The target is a Roadblock/LAMTOR2 domain-containing protein from Archaeoglobales.

Target sequence: MLSRIYQILSILDDPSLIFIGVFRIDGDPILVRCKDKIILLKIVDWLDGHIKASLDMIVAEELGEIGTKFKDLFVRLVPLSKTLVLVMIANEEMSLYKFEMDISSLRSALS

Starting nanobody, numbered sequentially along the chain: QVQLVESGGGLVQAGGSLRLSCAASGFTGDIIRSGWYRQAPGKEREFVAAITTYKGSTYYADSVKGRFTISRDNAKNTVYLQMNSLKPEDTAVYYCAVLAGPDSDTVIAIMYWGQGTQVTVSS

In silico complex, binder last:
């Protein structure tokens, strides 16, 4: 599982993404990556305060994803499977949508 | 070698208190977040509480708010869970979990898990 999660993050290793992470759908972090340690600390702190409510909504309403904004950052939560969700954060909203083919491939591999 | 060692579990009567400890050692990277999770027989593991390194912010599951308190002793690299007003529904194996960098760069962080400690609350 963890080695597959590393592979997921290596596929999405792009300078336009500030933060990328794989979480369980119930909100547990599995693996996260950020270029800057201080930003990583801040994002994880913010996610702990907000991610559970967003994930509960995804599950309850069977949403395909959730997008939101935190100060100057754009956040995208994308279910990869029934148990895993991808969290992507960028300075520019369009940067979050550059990876649709990669996300589609990951969903197929995880199904 | 990374180690998370839980202690403080046991048998307690409803209404009682327990304090769990998790001593962390052998981490090369920074610890970003420490937390407690629990799993009752036949149920999925669930989040209990977390404390983040940034600002020391704390977060709790609704089912434990007001009864449980997470805290951290940075000098001892130890995380605590004070559990008060315990109920039979709190009976579970409690796991310490730490989100930390596998190396000193800490541009990646992964979740590390302890072995768990049993808490049993009798009615």
């Amino acid at each position: 599982m963890l080695s597959r999660i590393y592979q997921i993050l290596s596929i999405l290793d792009d300078p336009s993404l500030i933060f990328i992470g794989v979480f369980r759908i119930d909100g547990d972090p599995i693996l996260v990556r950020c270029k800057d340690k201080i930003i990583l600390l801040k994002i994880v702190d913010w996610l702990d305060g907000h991610i559970k409510a967003s994930l509960d909504m995804i599950v309850a309403e069977e949403l395909g994803e959730i997008g939101t904004k935190f100060k100057d950052l754009f956040v995208r939560l994308v279910p990869l499977s029934k148990t895993l969700v991808l969290v992507m954060i960028a300075n520019e909203e369009m940067s979050l949508y550059k990876f649709e083919m990669d996300i589609s491939s990951l969903r197929s591999a995880l199904s | 070698q990374v180690q998370l060692v839980e202690s403080g579990g046991g048998l307690v009567q409803a209404g009682g208190s327990l304090r769990l400890s998790c001593a962390a050692s052998g981490f090369t990277g920074d610890i970003i977040r420490s937390g407690w999770y629990r799993q009752a027989p036949g149920k999925e593991r669930e989040f209990v509480a977390a404390i983040t390194t940034y600002k020391g912010s704390t977060y709790y599951a609704d089912s434990v708010k007001g009864r449980f308190t997470i805290s951290r002793d940075n000098a001892k690299n130890t995380v605590y869970l004070q559990m008060n007003s315990l109920k039979p529904e709190d009976t579970a194996v409690y796991y310490c979990a730490v989100l930390a960098g596998p190396d000193s760069d800490t541009v990646i962080a992964i979740m590390y898990w302890g072995q768990g400690t049993q808490v049993t609350v009798s009615s």

Every structure and binding effect described here is a computational prediction, not a measurement.

## Step 1

The starting design, the first incumbent, receives Y54->R, A109->G and M111->Q. Binder Y54 in CDR2 lies against the target's helical L41, K42 and D45. In CDR3, A109 and M111 form backbone hydrogen bonds with target V32 and I30, and M111 also touches P29.

The variant shows far poorer predicted binding. It has no reliable pose, so the cause is uncertain, although glycine may loosen the strand pairing.

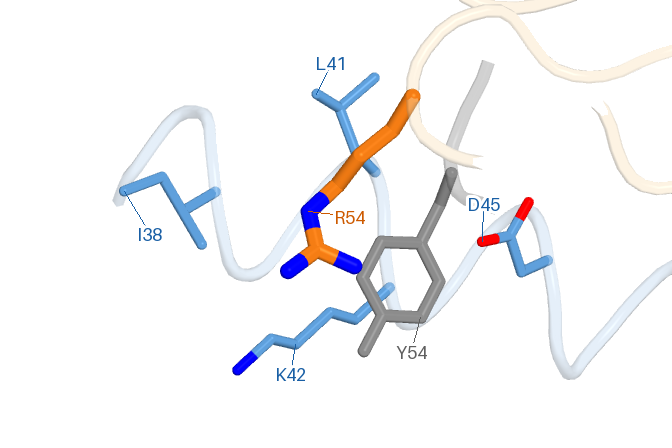
Y54->R near target L41, K42 and D45, with the old side chain gray, the new one orange and target residues blue. These views use one predicted model apiece and draw its polar contacts as dashes; the description keeps to bonds found in a majority of the models.

## Step 2

The mutations are R33->N, S57->N and V107->M. Binder R33 in CDR1 touches target P29 and V44 and forms a salt bridge with D48. Binder S57 hydrogen-bonds to target D45, and binder V107 pairs with the backbone of target C34.

Relative to the incumbent, these changes make the nanobody a much poorer predicted binder. No dependable complex emerges. Losing the positive charge opposite D48 is one plausible contributor.

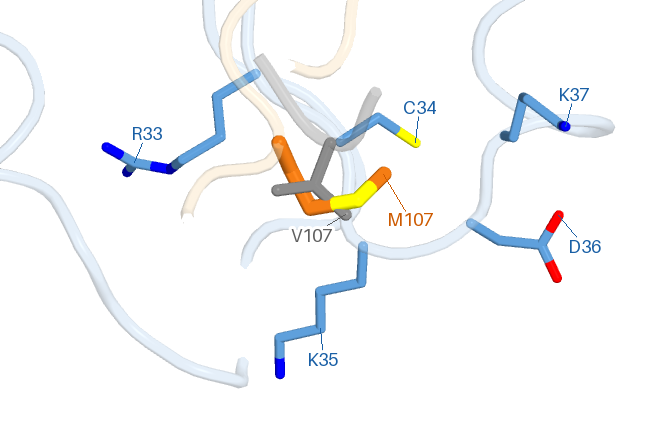
V107->M, overlaid on the earlier pose, near target C34, K35 and K37.

## Step 3

Y54->N and Y59->I replace two CDR2 tyrosines. The first covers target L41, K42 and D45; the second rests on D48 and G49 and hydrogen-bonds to the D45 backbone.

The takeaway is that predicted binding deteriorates sharply. Binder N54 keeps target L41 and bonds to D45, but I59 only grazes the target at D48, and binder S57 loses its hydrogen bond. New contacts elsewhere apparently cannot replace two broad rings on the helix.

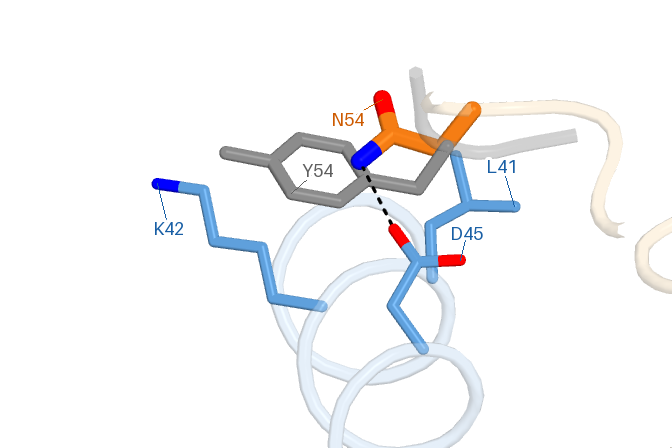
Y54->N beside target L41, K42 and D45.

## Step 4

L99->P and A109->L alter CDR3, where L99 contacts target P29 and V44 and A109 pairs with the backbone of target V32.

This variant shows much weaker computed binding and cannot be placed with confidence. Proline lacks an amide hydrogen and restricts the backbone, so it may distort the base of CDR3, while leucine may crowd the paired strands.

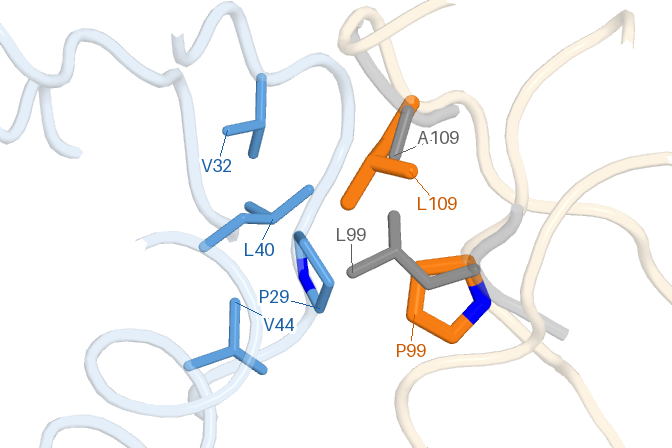
A109->L and L99->P among target P29, V32, L40 and V44.

## Step 5

This step combines T53->Q, Y59->F and L99->V. On the target, the threonine touches L41, the tyrosine meets D45, D48 and G49, and the leucine contacts P29 and V44.

Against the incumbent, the result is a far poorer binder in the prediction. Without a trustworthy pose the effects cannot be separated, though valine may be too short to fill the leucine's hydrophobic site.

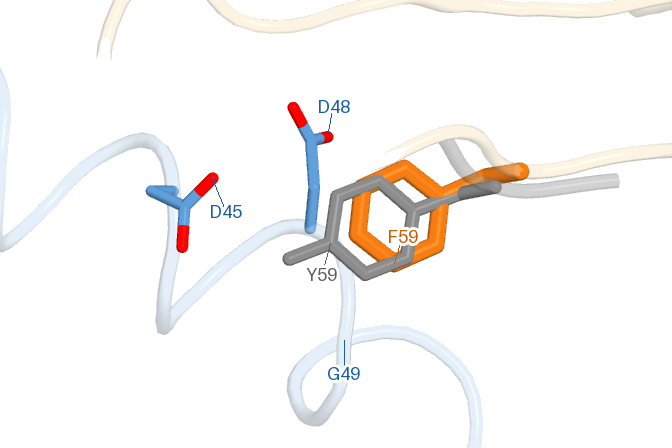
Y59->F beside target D45, D48 and G49.

## Step 6

T52->Q accompanies Y54->I. Binder T52 hydrogen-bonds to target D45 and touches D48, while binder Y54 spans target L41, K42 and D45.

For this pair, predicted binding falls steeply. Binder Q52 touches target D45 without the hydrogen bond, and binder I54 hardly reaches L41. Binder K55 gains a salt bridge to D45, which seems insufficient to offset the looser fit against the helix.

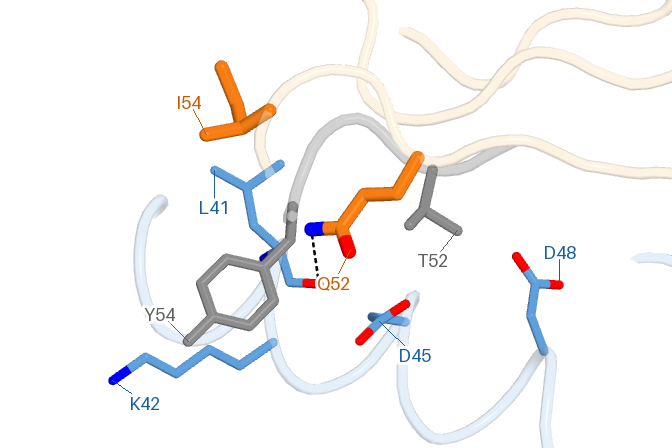
T52->Q and Y54->I facing target L41, K42, D45 and D48.

## Step 7

Y54->L replaces the ring over target L41, K42 and D45, and V107->A shortens the residue whose backbone pairs with target C34.

The double mutant shows far poorer modelled binding. Binder A107 retains the backbone bond and touches target K35. Binder L54 keeps target L41 and K42 but not D45, and binder T53 loses L41. This suggests that hydrophobicity alone does not replace the tyrosine, though the alanine may contribute.

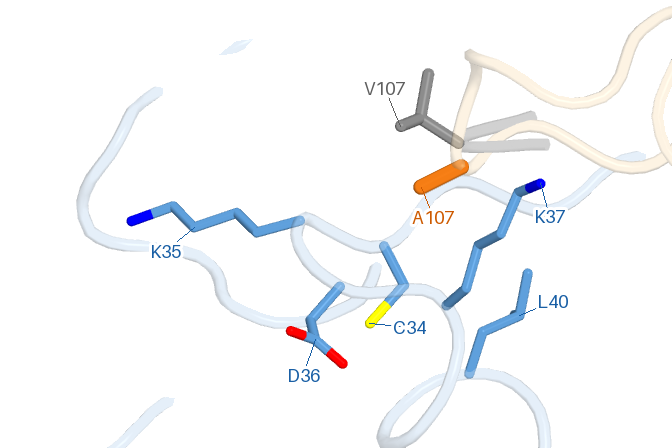
V107->A near target C34, K35 and K37.

## Step 8

The mutations are S57->Y and I110->M. Binder S57 hydrogen-bonds to target D45, and binder I110 sits against target L2, Y6 and L31.

Compared with the incumbent, they yield a much poorer predicted binder. The new tyrosine touches D45 without bonding to it, and the methionine keeps L2 and L31 but loses Y6. Either the lost polar bond or the reduced packing could be responsible.

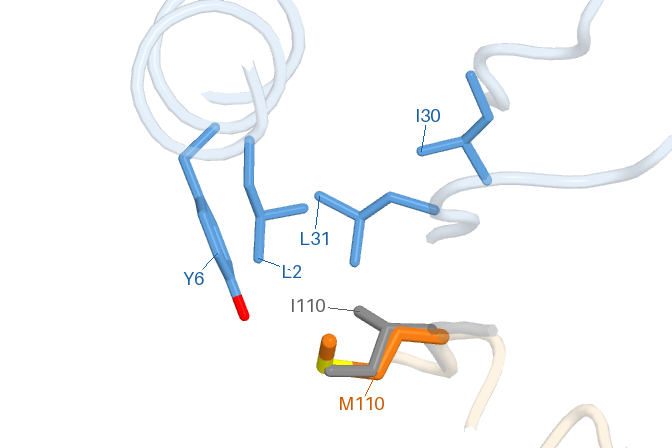
I110->M among target L2, Y6, I30 and L31.

## Step 9

R33->K changes the residue that meets target P29, V44 and D48, and Y54->R changes the one lying on target L41, K42 and D45.

The upshot is a large decline in predicted binding, with no credible pose. Lysine keeps the charge but lacks arginine's flat, multiply bonding head, and an arginine at binder position 54 may be repelled by target K42.

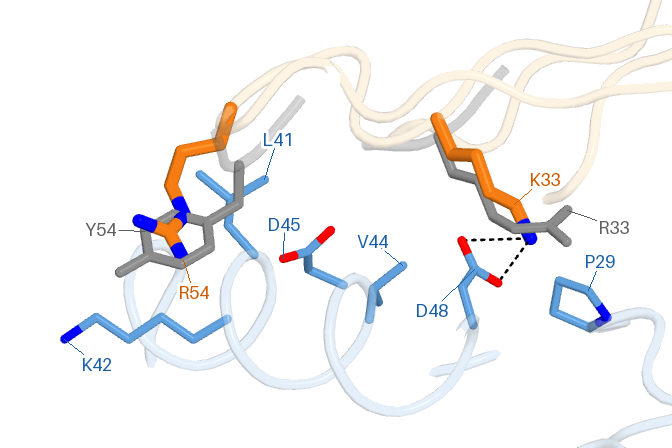
R33->K and Y54->R near target P29, K42, D45 and D48.

## Step 10

V107->T and I108->V alter neighbors in CDR3. Binder V107 pairs with the backbone of target C34, and binder I108 contacts target Y6, L31 and R33.

The variant shows better predicted binding and becomes the incumbent. Binder T107 keeps the backbone bond and adds packing against target C34 and K35, while V108 keeps all three partners. Target K37 gains a hydrogen bond from the binder's S104 backbone but loses packing with binder D30 and T106. Threonine plausibly suits this polar end of the strand while retaining valine's strand-favoring branch, although neither mutation is tested alone.

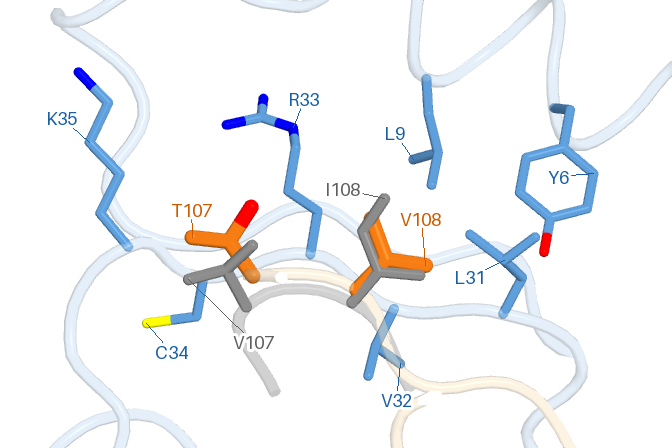
V107->T and I108->V near target Y6, L31, R33, C34 and K35.

## Step 11

With T107 carried forward, V108->I is combined with I110->R and M111->S. In the incumbent, V108 touches target Y6, L31 and R33, and I110 touches target L31. Binder M111 lies on target P29 and I30 and pairs with the I30 backbone.

Relative to the incumbent, these mutations give a better predicted binder, and all three are kept. Binder I108 contacts target Y6 and L31, and R110 reaches target L2. Binder S111 retains the backbone pairing and adds hydrogen bonds to target D28 and the P29 backbone. In the framework, Y37 now touches target D26 and R45 forms a salt bridge with it. A small hydroxyl side chain may suit this acidic loop better than methionine, but its share of the gain is not isolated.

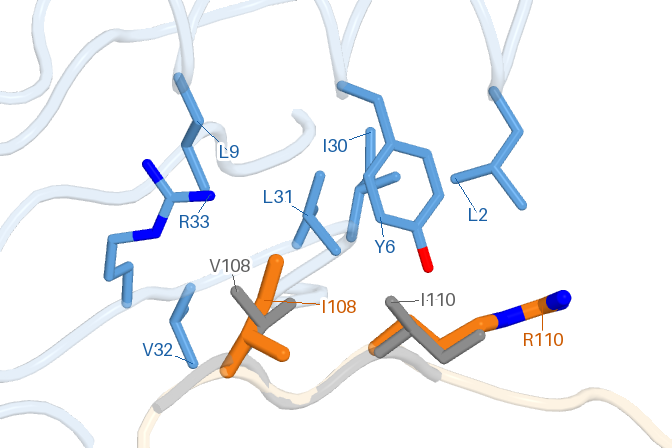
V108->I and I110->R near target L2, Y6, L31 and R33.

## Step 12

The new incumbent receives Y54->N, L99->P and S111->A. On the target, the tyrosine covers L41, K42 and D45, the leucine contacts P29, V32 and V44, and the serine bonds to D28, P29 and I30.

The takeaway is that computed binding deteriorates greatly. No reliable pose is available to explain it, but the mutations remove an aromatic ring, a hydrophobic anchor and a bonding hydroxyl at once.

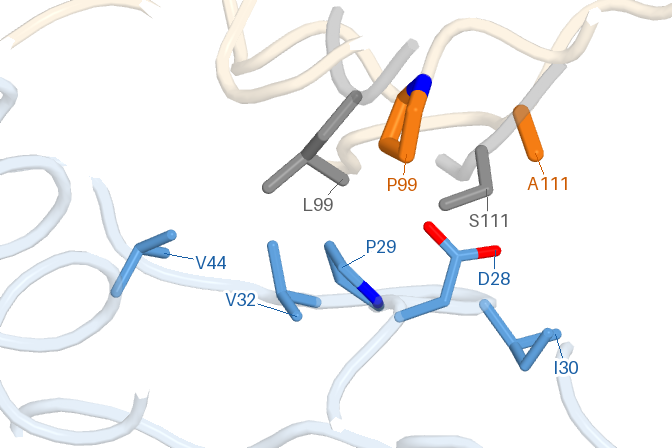
L99->P and S111->A near target D28, P29, V32 and V44.

## Step 13

T107->V and S111->M restore starting residues, alongside R110->E. Binder T107 pairs with target C34, R110 touches target L2, and S111 bonds to target D28, P29 and I30.

This variant shows poorer predicted binding. Both backbone pairings survive, and binder E110 hydrogen-bonds to target Y6. However, the serine's bonds to D28 and P29 disappear, as do the framework contacts with target D26. This reversal supports a role for S111 without proving it.

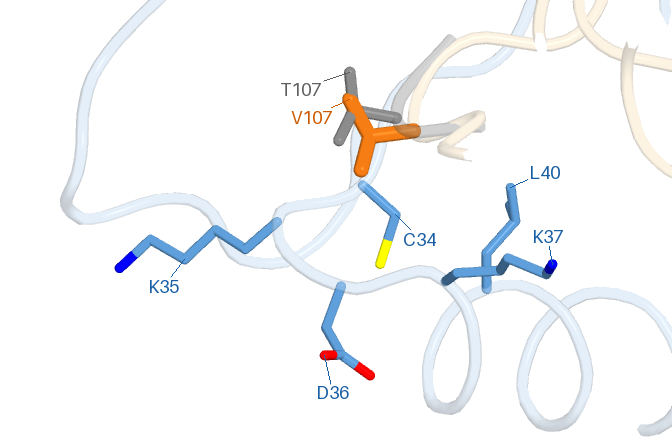
T107->V near target C34, K35 and K37.

## Step 14

T52->K replaces a residue that bonds to target D45 and touches D48. L99->I reshapes the side chain against target P29, V32 and V44.

Set against the incumbent, the pair makes a far poorer predicted binder, with no convincing pose. Lysine may be too long for its site despite the nearby acids, or isoleucine's earlier branch may fit the hydrophobic patch badly.

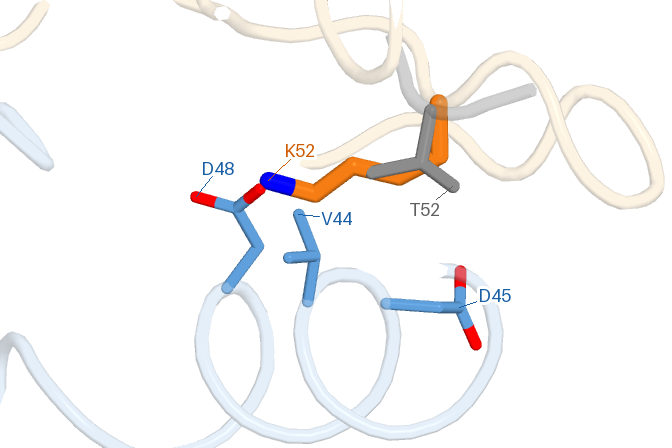
T52->K, overlaid on the earlier pose, near target V44, D45 and D48.

## Step 15

The mutations are T52->N, I108->E and R110->I. The outgoing residues contact target D45 and D48, Y6 and L31, and L2, respectively.

Here predicted binding holds about steady, and the incumbent stays. Binder N52 hydrogen-bonds to target D48, E108 keeps its packing and adds a salt bridge to target R33, and I110 touches target L2 and L31. Binder S111 loses its bond to target P29. These positions appear to tolerate substitutes that preserve contact, although gains and losses may cancel.

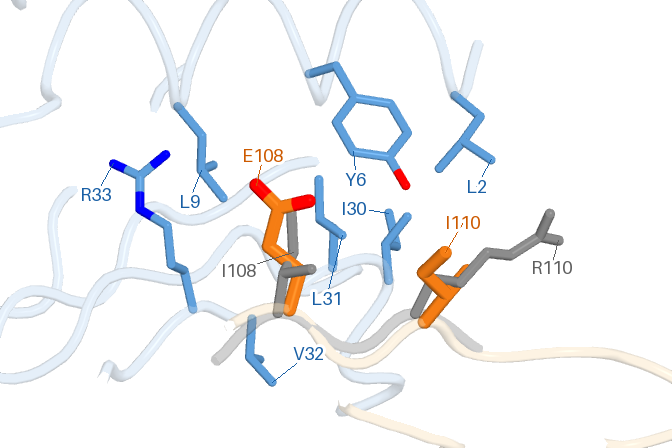
I108->E and R110->I near target L2, Y6, L31 and R33.

## Step 16

T53->V is paired with Y59->F. Binder T53 only brushes target L41, whereas binder Y59 lies on target D45, D48 and G49 and bonds to both the side chain and backbone of D45.

The variant shows essentially unchanged predicted binding and is not adopted. Binder V53 makes no consistent contact, and F59 retains the ring's packing. The hydroxyl therefore seems dispensable here, pointing to T53->Q or L99->V as the likelier problem in step 5.

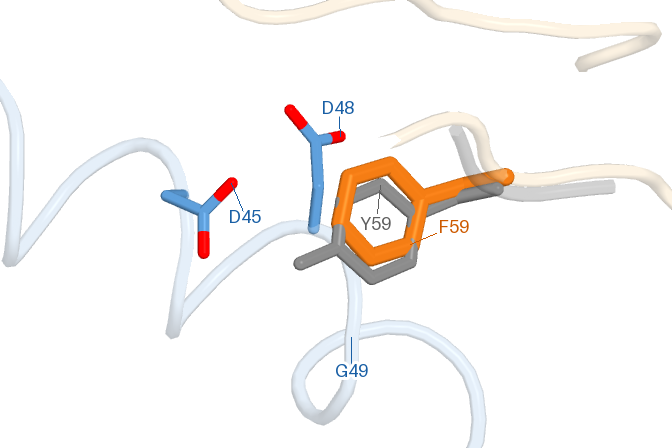
Y59->F against target D45, D48 and G49.

## Step 17

L99->I, I108->L and R110->G all fall in CDR3. Binder L99 contacts target P29, V32 and V44, I108 contacts target Y6 and L31, and R110 touches target L2.

Relative to the incumbent, they produce a much poorer modelled binder. Binder I99 retains only P29, and binder I32 also loses target V44. Binder L108 stays well packed, but G110 makes little contact. Thinner hydrophobic packing and a more flexible strand are both plausible causes.

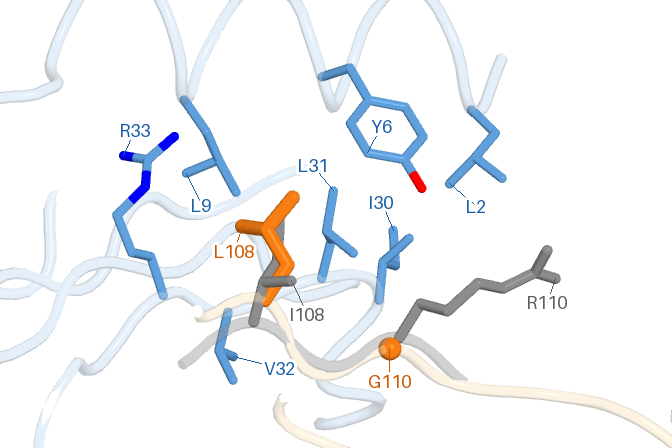
I108->L and R110->G near target L2, Y6, I30, L31 and R33.

## Step 18

This step introduces R33->K, Y54->I and R110->K. Binder R33 meets target P29, V44 and D48, Y54 covers target L41, K42 and D45, and R110 touches target L2.

The upshot is that predicted binding deteriorates. Binder K33 preserves the arginine's contacts, including the salt bridge, and K110 shifts to target L31, but I54 scarcely reaches target L41. Binder T52, Y59 and I108 each lose a contact. New salt bridges from binder R45 and K55 to target D28 and D45 apparently do not make up for the lost packing.

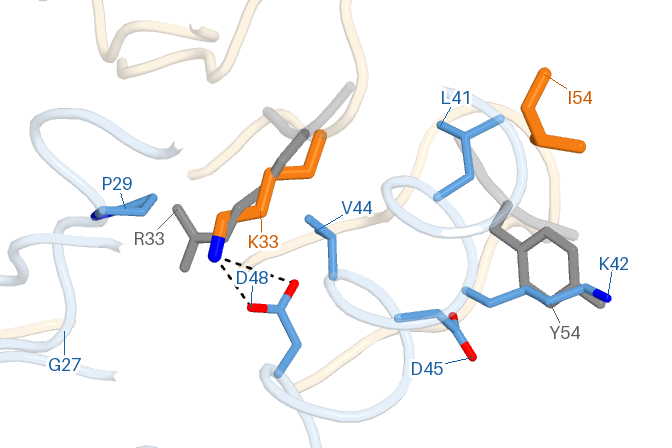
R33->K and Y54->I near target P29, L41, V44 and D48.

## Final design and target preferences

The best design by prediction comes from step 11 and differs from the start by V107->T, I110->R and M111->S.

Final sequence: QVQLVESGGGLVQAGGSLRLSCAASGFTGDIIRSGWYRQAPGKEREFVAAITTYKGSTYYADSVKGRFTISRDNAKNTVYLQMNSLKPEDTAVYYCAVLAGPDSDTTIARSYWGQGTQVTVSS

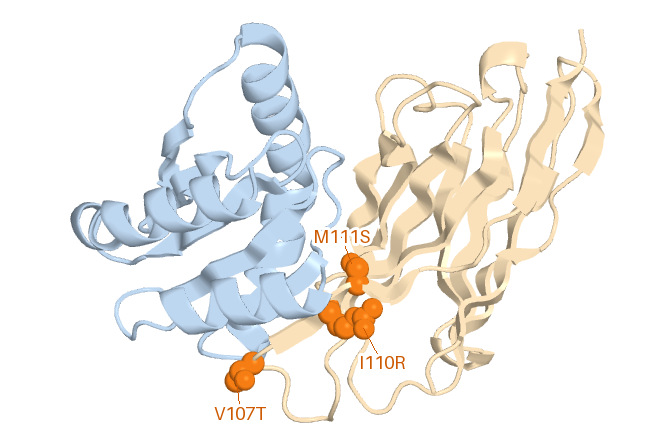
The final complex, with the target pale blue, the binder pale orange and side chains that differ from the start as orange spheres.

The predictions favor a CDR3 that pairs with the target's strand, binder positions 107, 109 and 111 bonding through their backbones to target C34, V32 and I30. The preferred combination has threonine at 107, alanine at 109 and serine at 111, whose hydroxyl joins framework Y37, R45 and W113 at the target's acidic D26 and D28 loop. Binder positions 108 and 110 appear more permissive, accepting hydrophobic or charged side chains that pack near target L2, Y6 and L31.

At the target helix, the predictions favor aromatic rings at binder 54 and 59, compact hydrogen-bonding residues at 52 and 57, and a positive charge at 33 opposite target D48. Binder I32 and L99 supply hydrophobic packing around target V44, and binder D30 forms a salt bridge with target K37.

The clearest changes to avoid are replacements of binder Y54 or L99, since every variant containing one has poorer predicted binding, even when the swap is conservative. Long side chains at 52 and glycine in the paired strand also appear only in poorer variants. Because mutations always come in groups, these preferences for individual positions remain inferences.